# Shaping a nanobody against an M48 metallopeptidase

The target is an M48 family metallopeptidase from Streptomycetaceae, possibly a single domain of it: MALAGGRLRLRRDRGSSAAGELVAWYAERGRQWLPRRVGPWAERLASPPVDLVVRPLGYRWGSCSDRGALNIHWAVMQLPAALVDYVLVHELAHLREPNHSPAFWRLVGRVLPDYESRRARLDEWGARVWLPGEAGSADGAAGG

The starting nanobody, numbered sequentially like the target: EVQLVESGGGLVQAGGSLRLSCVASGIDELTLLMAWYRQPPGNERDWVATIFGDITFYADSVKGRFTVSRDNAKNTLYLQMNSLEPEDTATYYCWDQVLGIWGQGTLVTVSS

Backbone model:
């Protein structure tokens, strides 16, 4: 889906293909932008991933596979860049520290000294991003 | 209070240049999907440019003359306007697509 009229049209979909097209649009831009963003972080962490995959990821912003691929939720493309960077660094750190141990957080903090602030902000953003939902449920009562 | 604040507008002669800025006030940070719009006197608000991460899109009327960019360290969106024409006279607005908020606008007047 192209950016029609210079404005991305966001409205409540009732499960139509329009929502799927918008998701595909976010995902495609993510596949274009995120690899360039992750490279410098991977170098600083000495933590090269095997691959970066942009896809739906349920309630998670990202994950790190057993093979060393990063999975990144397409919805990160709705975030400020600093929060995207936190997601990328978080998942890259899992290539070296699989658990959220003190060693994991020392690794994250080495490259992002303000990671606690970014994590707190990211927690707030879960309610702000658009995700496709079931049209016509409680949303049918919202006038606006 | 959450606002986007534009600056850099003013009076300029045709052929001149201006750089507009947009900063967030009272919010965490500009999101990846930002745009510039303009409203000529007595007309509707028209799309000018969009930036998504570092990927840019332009209205045909401004391609080659205007450049949208961002500085994430300064949390600032820019619009560099070159080779200005009287038809570029408008109030210019930045817009954060994800948050659905507009700036207050900054007036650009291009004299012939």
């Amino acid at each position: 889906m192209a950016l029609a009229g210079g404005r991305l049209r966001l409205r409540r979909d009732r499960g139509s293909s329009a929502a799927g097209e918008l998701v595909a649009w976010y995902a495609e831009r993510g596949r274009q932008w995120l690899p360039r963003r992750v490279g410098p972080w991977a170098e600083r962490l000495a933590s090269p991933p095997v691959d970066l995959v942009v896809r739906p990821l349920g309630y998670r912003w990202g994950s790190c596979s057993d093979r060393g691929a990063l999975n990144i939720h397409w919805a990160v493309m709705q975030l400020p860049a600093a929060l995207v960077d936190y997601v990328l660094v978080h998942e890259l750190a899992h290539l070296r520290e699989p658990n959220h141990s003190p060693a994991f957080w020392r690794l994250v903090g080495r490259v992002l000294p303000d990671y606690e602030s970014r994590r707190a902000r990211l927690d707030e953003w879960g309610a702000r991003v658009w995700l496709p939902g079931e049209a016509g449920s409680a949303d049918g009562a919202a006038g606006g | 209070e959450v606002q986007l604040v534009e600056s850099g507008g003013g009076l300029v002669q045709a052929g001149g240049s201006l750089r507009l800025s947009c900063v967030a006030s009272g919010i965490d940070e500009l999101t990846l999907l930002m745009a510039w719009y303009r409203q000529p006197p007595g007309n509707e608000r028209d799309w000018v440019a969009t930036i998504f991460g570092d990927i840019t899109f332009y209205a045909d009327s401004v391609k080659g003359r205007f450049t949208v960019s961002r500085d994430n360290a300064k949390n600032t969106l820019y619009l560099q306007m070159n080779s200005l024409e009287p038809e570029d006279t408008a109030t210019y607005y930045c817009w954060d697509q994800v948050l659905g908020i507009w700036g207050q606008g900054t007036l650009v007047t291009v004299s012939s």

All structures and binding changes here are computed predictions, not measurements.

## Round 1

How does the binder with Asp28Pro/Gly53Leu compare with the starting design? It is predicted to bind far worse. Originally, Asp28 in CDR1 only grazes the target's Arg121, Trp125 and Arg128, and Gly53 in CDR2 grazes its Trp33. The variant has no reliable docking position. Either replacement could strain its loop, and the starting design remains the current lead.

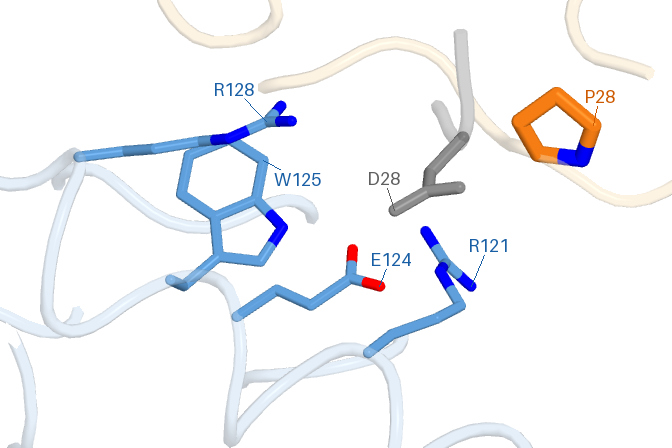
Asp28Pro near Arg121, Trp125 and Arg128, with the old side chain gray, the new one orange and target residues blue. Each close-up shows one of several predicted models, with close polar atoms joined by dashes; some don't hold up in repeat predictions, and the text doesn't count them.

## Round 2

Weaker or stronger in the model: the binder with Phe52Leu? Stronger. Phe52 in CDR2 rests against the target's Trp25, Tyr26, Arg29 and Met77, and leucine keeps all but Tyr26. The binder's Phe57 also reaches Trp25, while its Asp54 leaves Trp33. A smaller hydrophobic side chain may fit this largely nonpolar patch more easily. This becomes the current lead.

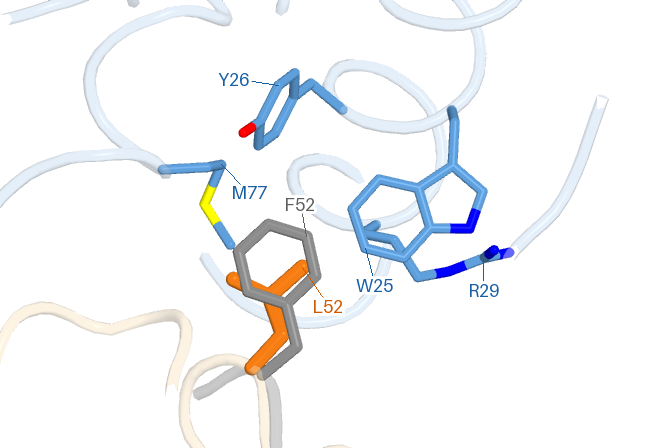
Phe52Leu beside the target's Trp25, Tyr26, Arg29 and Met77.

## Round 3

Is the binder improved by Glu29Gly/Leu52Lys? It appears not; predicted binding falls sharply, with no dependable pose. In the lead, CDR1's Glu29 lies against the target's Pro80 and hydrogen-bonds to its Ala82 backbone. Glycine removes that side chain, while lysine brings positive charge toward the target's Arg29. Either could be responsible, and neither is kept.

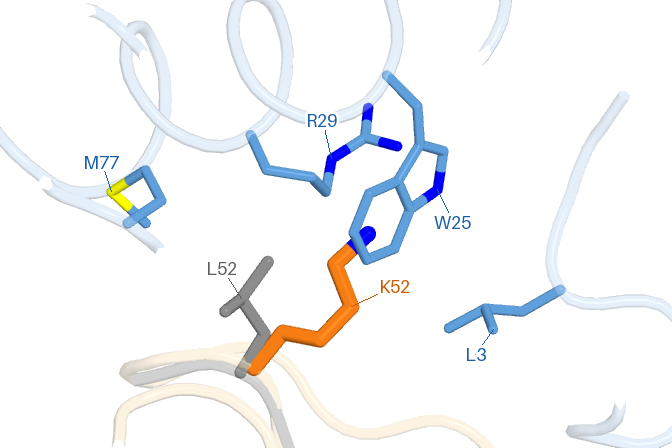
Leu52Lys laid onto the earlier pose, near the target's Trp25, Arg29 and Met77.

## Round 4

Does Thr31Ser/Phe57Glu hurt predicted binding? No, it helps. In CDR2, position 57 trades contact with the target's Leu3 and Trp25 for a salt bridge to its Arg29. In CDR1, serine only brushes the target's Pro80 and Trp125, where threonine sat snugly.

The binder shifts, drawing CDR1 against the target's Leu79 and Ala81 while framework Trp47 loses its contacts. The salt bridge is a plausible contributor, though the replacements arrive together. Both enter the current lead.

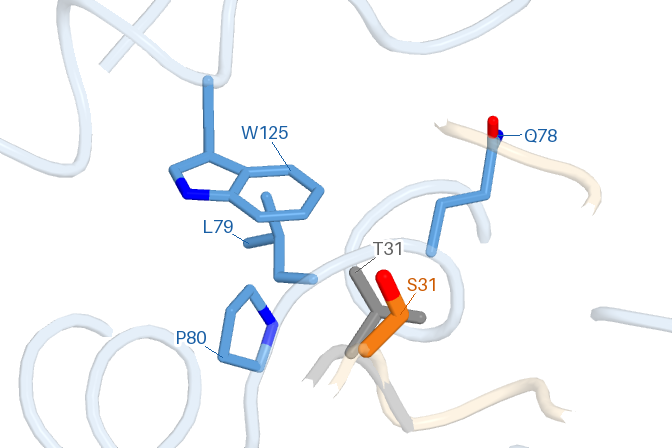
Thr31Ser beside the target's Gln78, Leu79, Pro80 and Trp125.

## Round 5

Following Glu57Lys, how does the binder compare with the current lead? It is expected to bind far worse, and no convincing complex forms. Reversing the charge probably turns attraction to the target's Arg29 into repulsion. Glu57 stays.

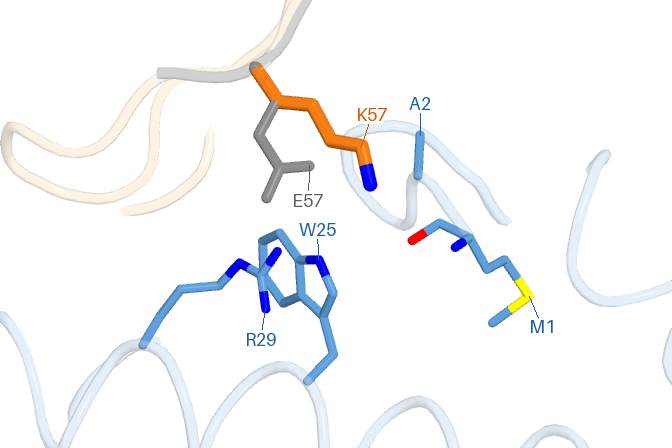
Glu57Lys laid onto the earlier pose, near the target's Trp25 and Arg29.

## Round 6

Is predicted binding weaker or stronger with Leu52Ala? Much weaker, and the binder's placement becomes uncertain. Alanine is probably too short to fill the space leucine occupies among the target's Trp25, Arg29 and Met77. Leu52 stays.

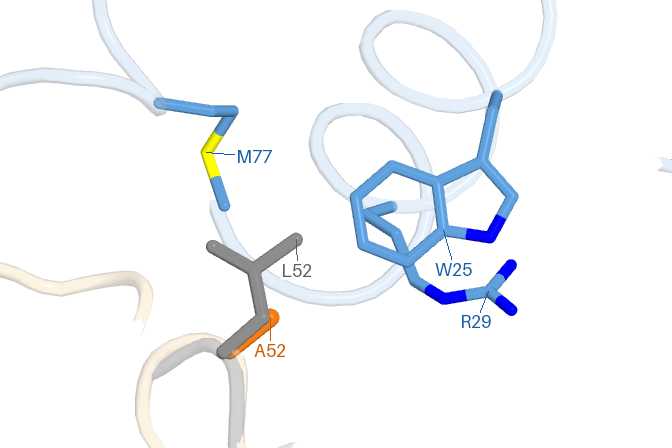
Leu52Ala beside the target's Trp25, Arg29 and Met77.

## Round 7

Does Gln97Ile/Val98Gln, in CDR3, improve the binder? It appears not; modelled binding worsens greatly. Position 97 loses its hydrogen bond to the target's Gly6 backbone. Gln98 keeps valine's contact with the target's Gln78 and hydrogen-bonds to Tyr26, but leaves Trp125. The backbone hydrogen bond between binder Leu32 and target Leu79 also disappears. These losses seem to outweigh the new bond, and the pair is dropped.

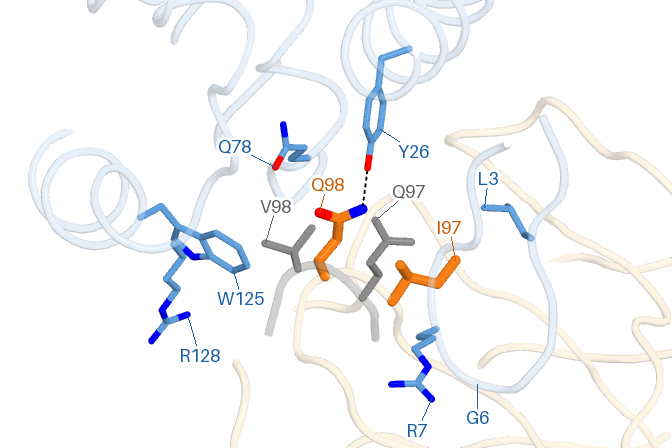
Gln97Ile/Val98Gln among the target's Gly6, Tyr26, Gln78 and Trp125.

## Round 8

Does Ser31Tyr/Leu52Val hurt the binder's computed binding? Yes, badly. Tyrosine presses against the target's Pro80 and Trp125 more than serine did, but the shorter valine no longer reaches Met77. The binder shifts, and CDR1 loses its hold on the target's Leu79 and Ala81. Crowding at 31 or a gap at 52 could explain this. The lead is unchanged.

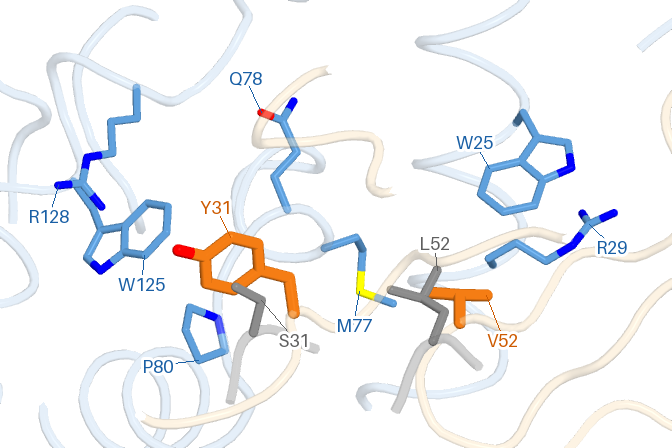
Ser31Tyr/Leu52Val near the target's Trp25, Met77, Pro80 and Trp125.

## Round 9

With Leu32Ala, how does binding compare with the current lead? The prediction is far worse, with no settled pose. CDR1's Leu32 nestles among the target's Trp33, Met77, Leu79 and Ala81 and bonds backbone to backbone with Leu79. Alanine could still make that bond, so the missing side-chain bulk is the likelier problem. Leu32 stays.

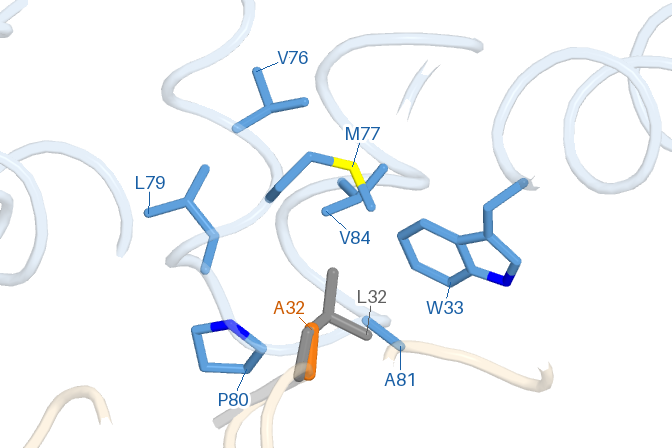
Leu32Ala among the target's Trp33, Met77, Leu79 and Ala81.

## Round 10

Weaker or stronger, as modelled: the binder with Leu33Val/Gln97Pro? Stronger. In CDR1, valine keeps leucine's contact with the target's Tyr26 but releases Trp25. Proline gives up glutamine's bond to the target's Gly6 and merely skims Leu8.

Meanwhile the binder's Ser31, Leu52 and Glu57 engage Trp125, Tyr26 and Trp25 respectively, the last through a hydrogen bond. A smaller residue at 33 or a stiffer CDR3 may let these neighbors settle. This becomes the current lead.

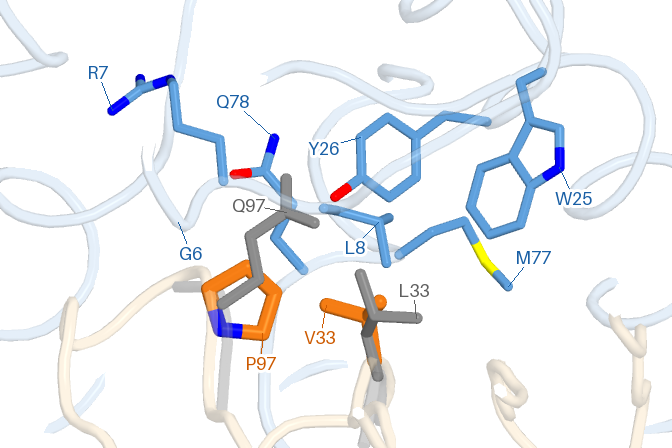
Leu33Val/Gln97Pro near the target's Gly6, Leu8, Trp25 and Tyr26.

## Round 11

Is the binder improved by Pro97Phe? It appears not; predicted binding worsens. Phenylalanine makes fuller contact with the target's Leu8 than proline does, so the contacts do not explain the decline. Proline's value may lie in shaping the loop, and it stays.

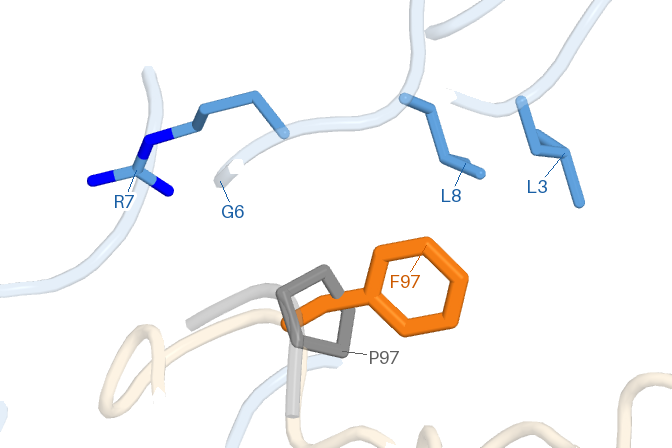
Pro97Phe near the target's Gly6, Arg7 and Leu8.

## Round 12

Does Pro97Lys/Leu99Tyr hurt predicted binding? Yes, severely. Lysine only grazes the target's Tyr26, and tyrosine keeps CDR3 Leu99's contact with the target's Trp125 but loses Arg128. As the pose moves, binder Asp28 loses a salt bridge to Arg121, and binder Glu29 abandons Pro80 and the Ala81 backbone for the target's Arg37. The rearrangement apparently costs more than it returns, and the lead stands.

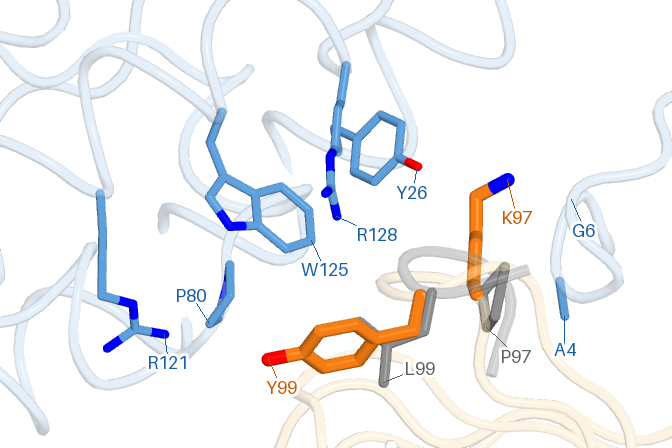
Pro97Lys/Leu99Tyr with the old binder laid onto the new pose, near the target's Tyr26, Trp125 and Arg128.

## Round 13

Following Ile27Ser/Ser31Thr, how does the binder compare with the current lead? It is predicted to bind comparably. CDR1 position 27 makes no consistent target contact either way. Threonine keeps serine's contact with the target's Trp125 and adds Pro80, while binder contacts with Leu79, Ala81 and Arg128 slip. Gains and losses may cancel, and the pair is not kept.

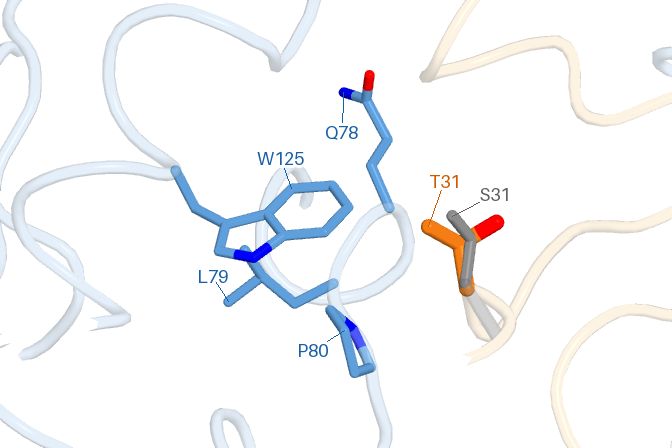
Ser31Thr beside the target's Pro80 and Trp125.

## Round 14

Weaker or stronger in the prediction: the binder with Leu32Asn? Neither. Asparagine still meets the target's Trp33, but swaps leucine's other contacts for hydrogen bonds to the Met77 and Gln78 backbone. Binder Glu29 loses its bond to Ala81. Unlike alanine, asparagine is nearly leucine's size, and its polar bonds may offset the lost hydrophobic contact. The lead keeps Leu32.

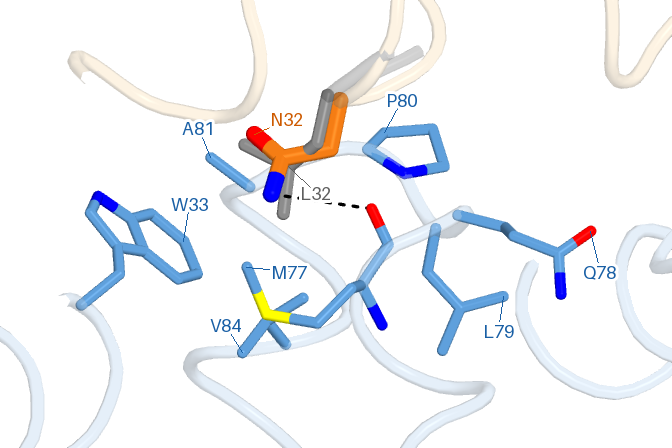
Leu32Asn among the target's Trp33, Met77, Gln78 and Leu79.

## Round 15

Does Ser31Ala/Pro97Ser improve the binder? It appears not; computed binding drops steeply. Alanine still touches the target's Trp125, and Ser97, like proline, makes only glancing contact. CDR2 gains contact with the target's Trp33, but binder Glu29 loses its bonds to the Ala81 and Ala82 backbone, and Leu32 loosens from Leu79. Losing either the hydroxyl or the rigid ring might unsettle the loops. Neither replacement is kept.

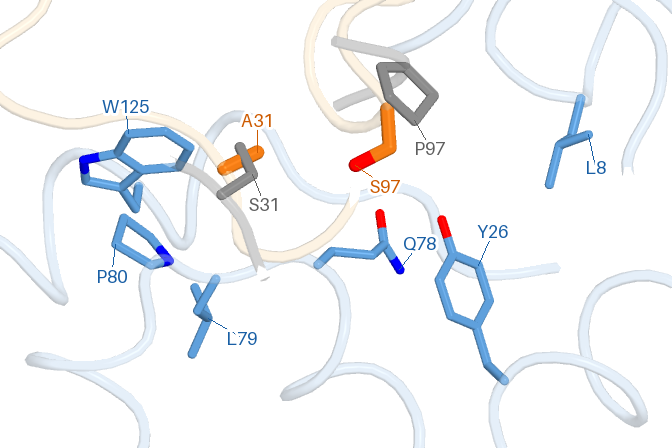
Ser31Ala/Pro97Ser near the target's Leu8, Pro80 and Trp125.

## Round 16

Does Leu52Lys alone hurt predicted binding? Yes, heavily, leaving no trustworthy pose. Lysine probably buries a charge among the target's Trp25, Tyr26 and Met77, beside the like-charged Arg29. It could therefore account for round 3 without Glu29Gly. Leu52 stays.

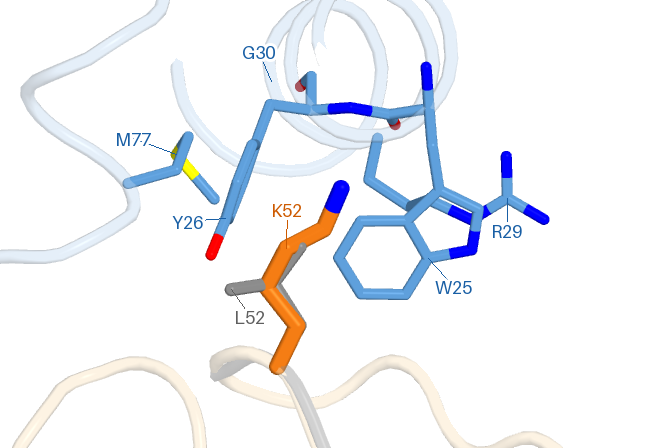
Leu52Lys laid onto the earlier pose, near the target's Trp25, Tyr26, Arg29 and Met77.

## Round 17

How does the binder with Leu52Phe compare with the current lead? It is predicted to bind far worse. The ring keeps the target's Arg29 and Met77 but leaves Trp25 and Tyr26 for Gln32 and Trp33. The binder's Ser31, Leu32 and Val33 all lose contacts. Echoing round 2, phenylalanine seems too bulky here, and leucine stays.

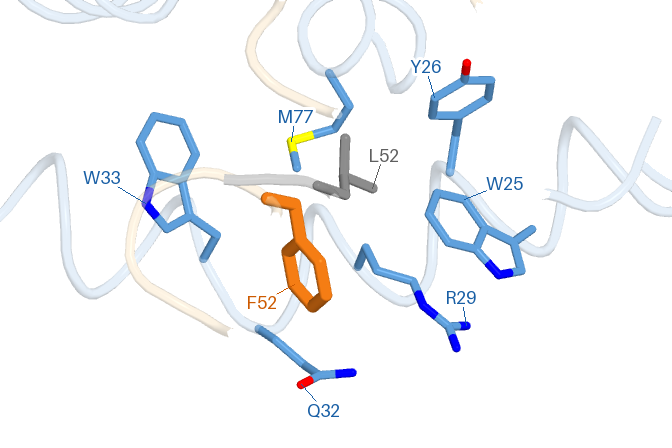
Leu52Phe among the target's Trp25, Tyr26, Arg29, Gln32, Trp33 and Met77.

## What this target wants

The best design comes from round 10 and carries Thr31Ser/Leu33Val/Phe52Leu/Phe57Glu/Gln97Pro. It is predicted to bind far better than the starting nanobody, with a confidently modelled interface.

Its sequence: EVQLVESGGGLVQAGGSLRLSCVASGIDELSLVMAWYRQPPGNERDWVATILGDITEYADSVKGRFTVSRDNAKNTLYLQMNSLEPEDTATYYCWDPVLGIWGQGTLVTVSS

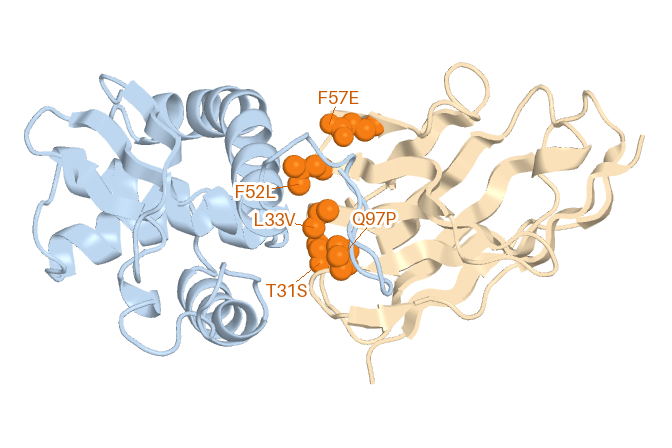
The final complex, with the target pale blue, the binder pale orange and side chains that differ from the start as orange spheres.

The predictions favor a mid-sized hydrophobic residue at binder position 52, against the target's Trp25, Tyr26, Arg29 and Met77. Leucine suits it, alanine and lysine fare badly, and phenylalanine trails. Position 32 needs enough side chain to reach the target's Trp33 and the stretch around Met77, which leucine and asparagine both provide.

Acidic residues complement the target's arginines: Glu57 pairs with Arg29, Asp54 with Arg36 and Asp28 with Arg121. Only position 57 was changed alone, and positive charge is to be avoided there.

In CDR3, the predictions favor proline at 97, with Val98 and Leu99 against the target's Trp125 and Arg128. In CDR1, they favor serine or threonine at 31 and valine at 33, though these were tested only in pairs. Variants that break the hydrogen bond from Leu32 to the target's Leu79 while keeping that leucine, or that pull Glu29 off both Ala81 and Ala82, fare poorly in the models, even when they add contacts elsewhere.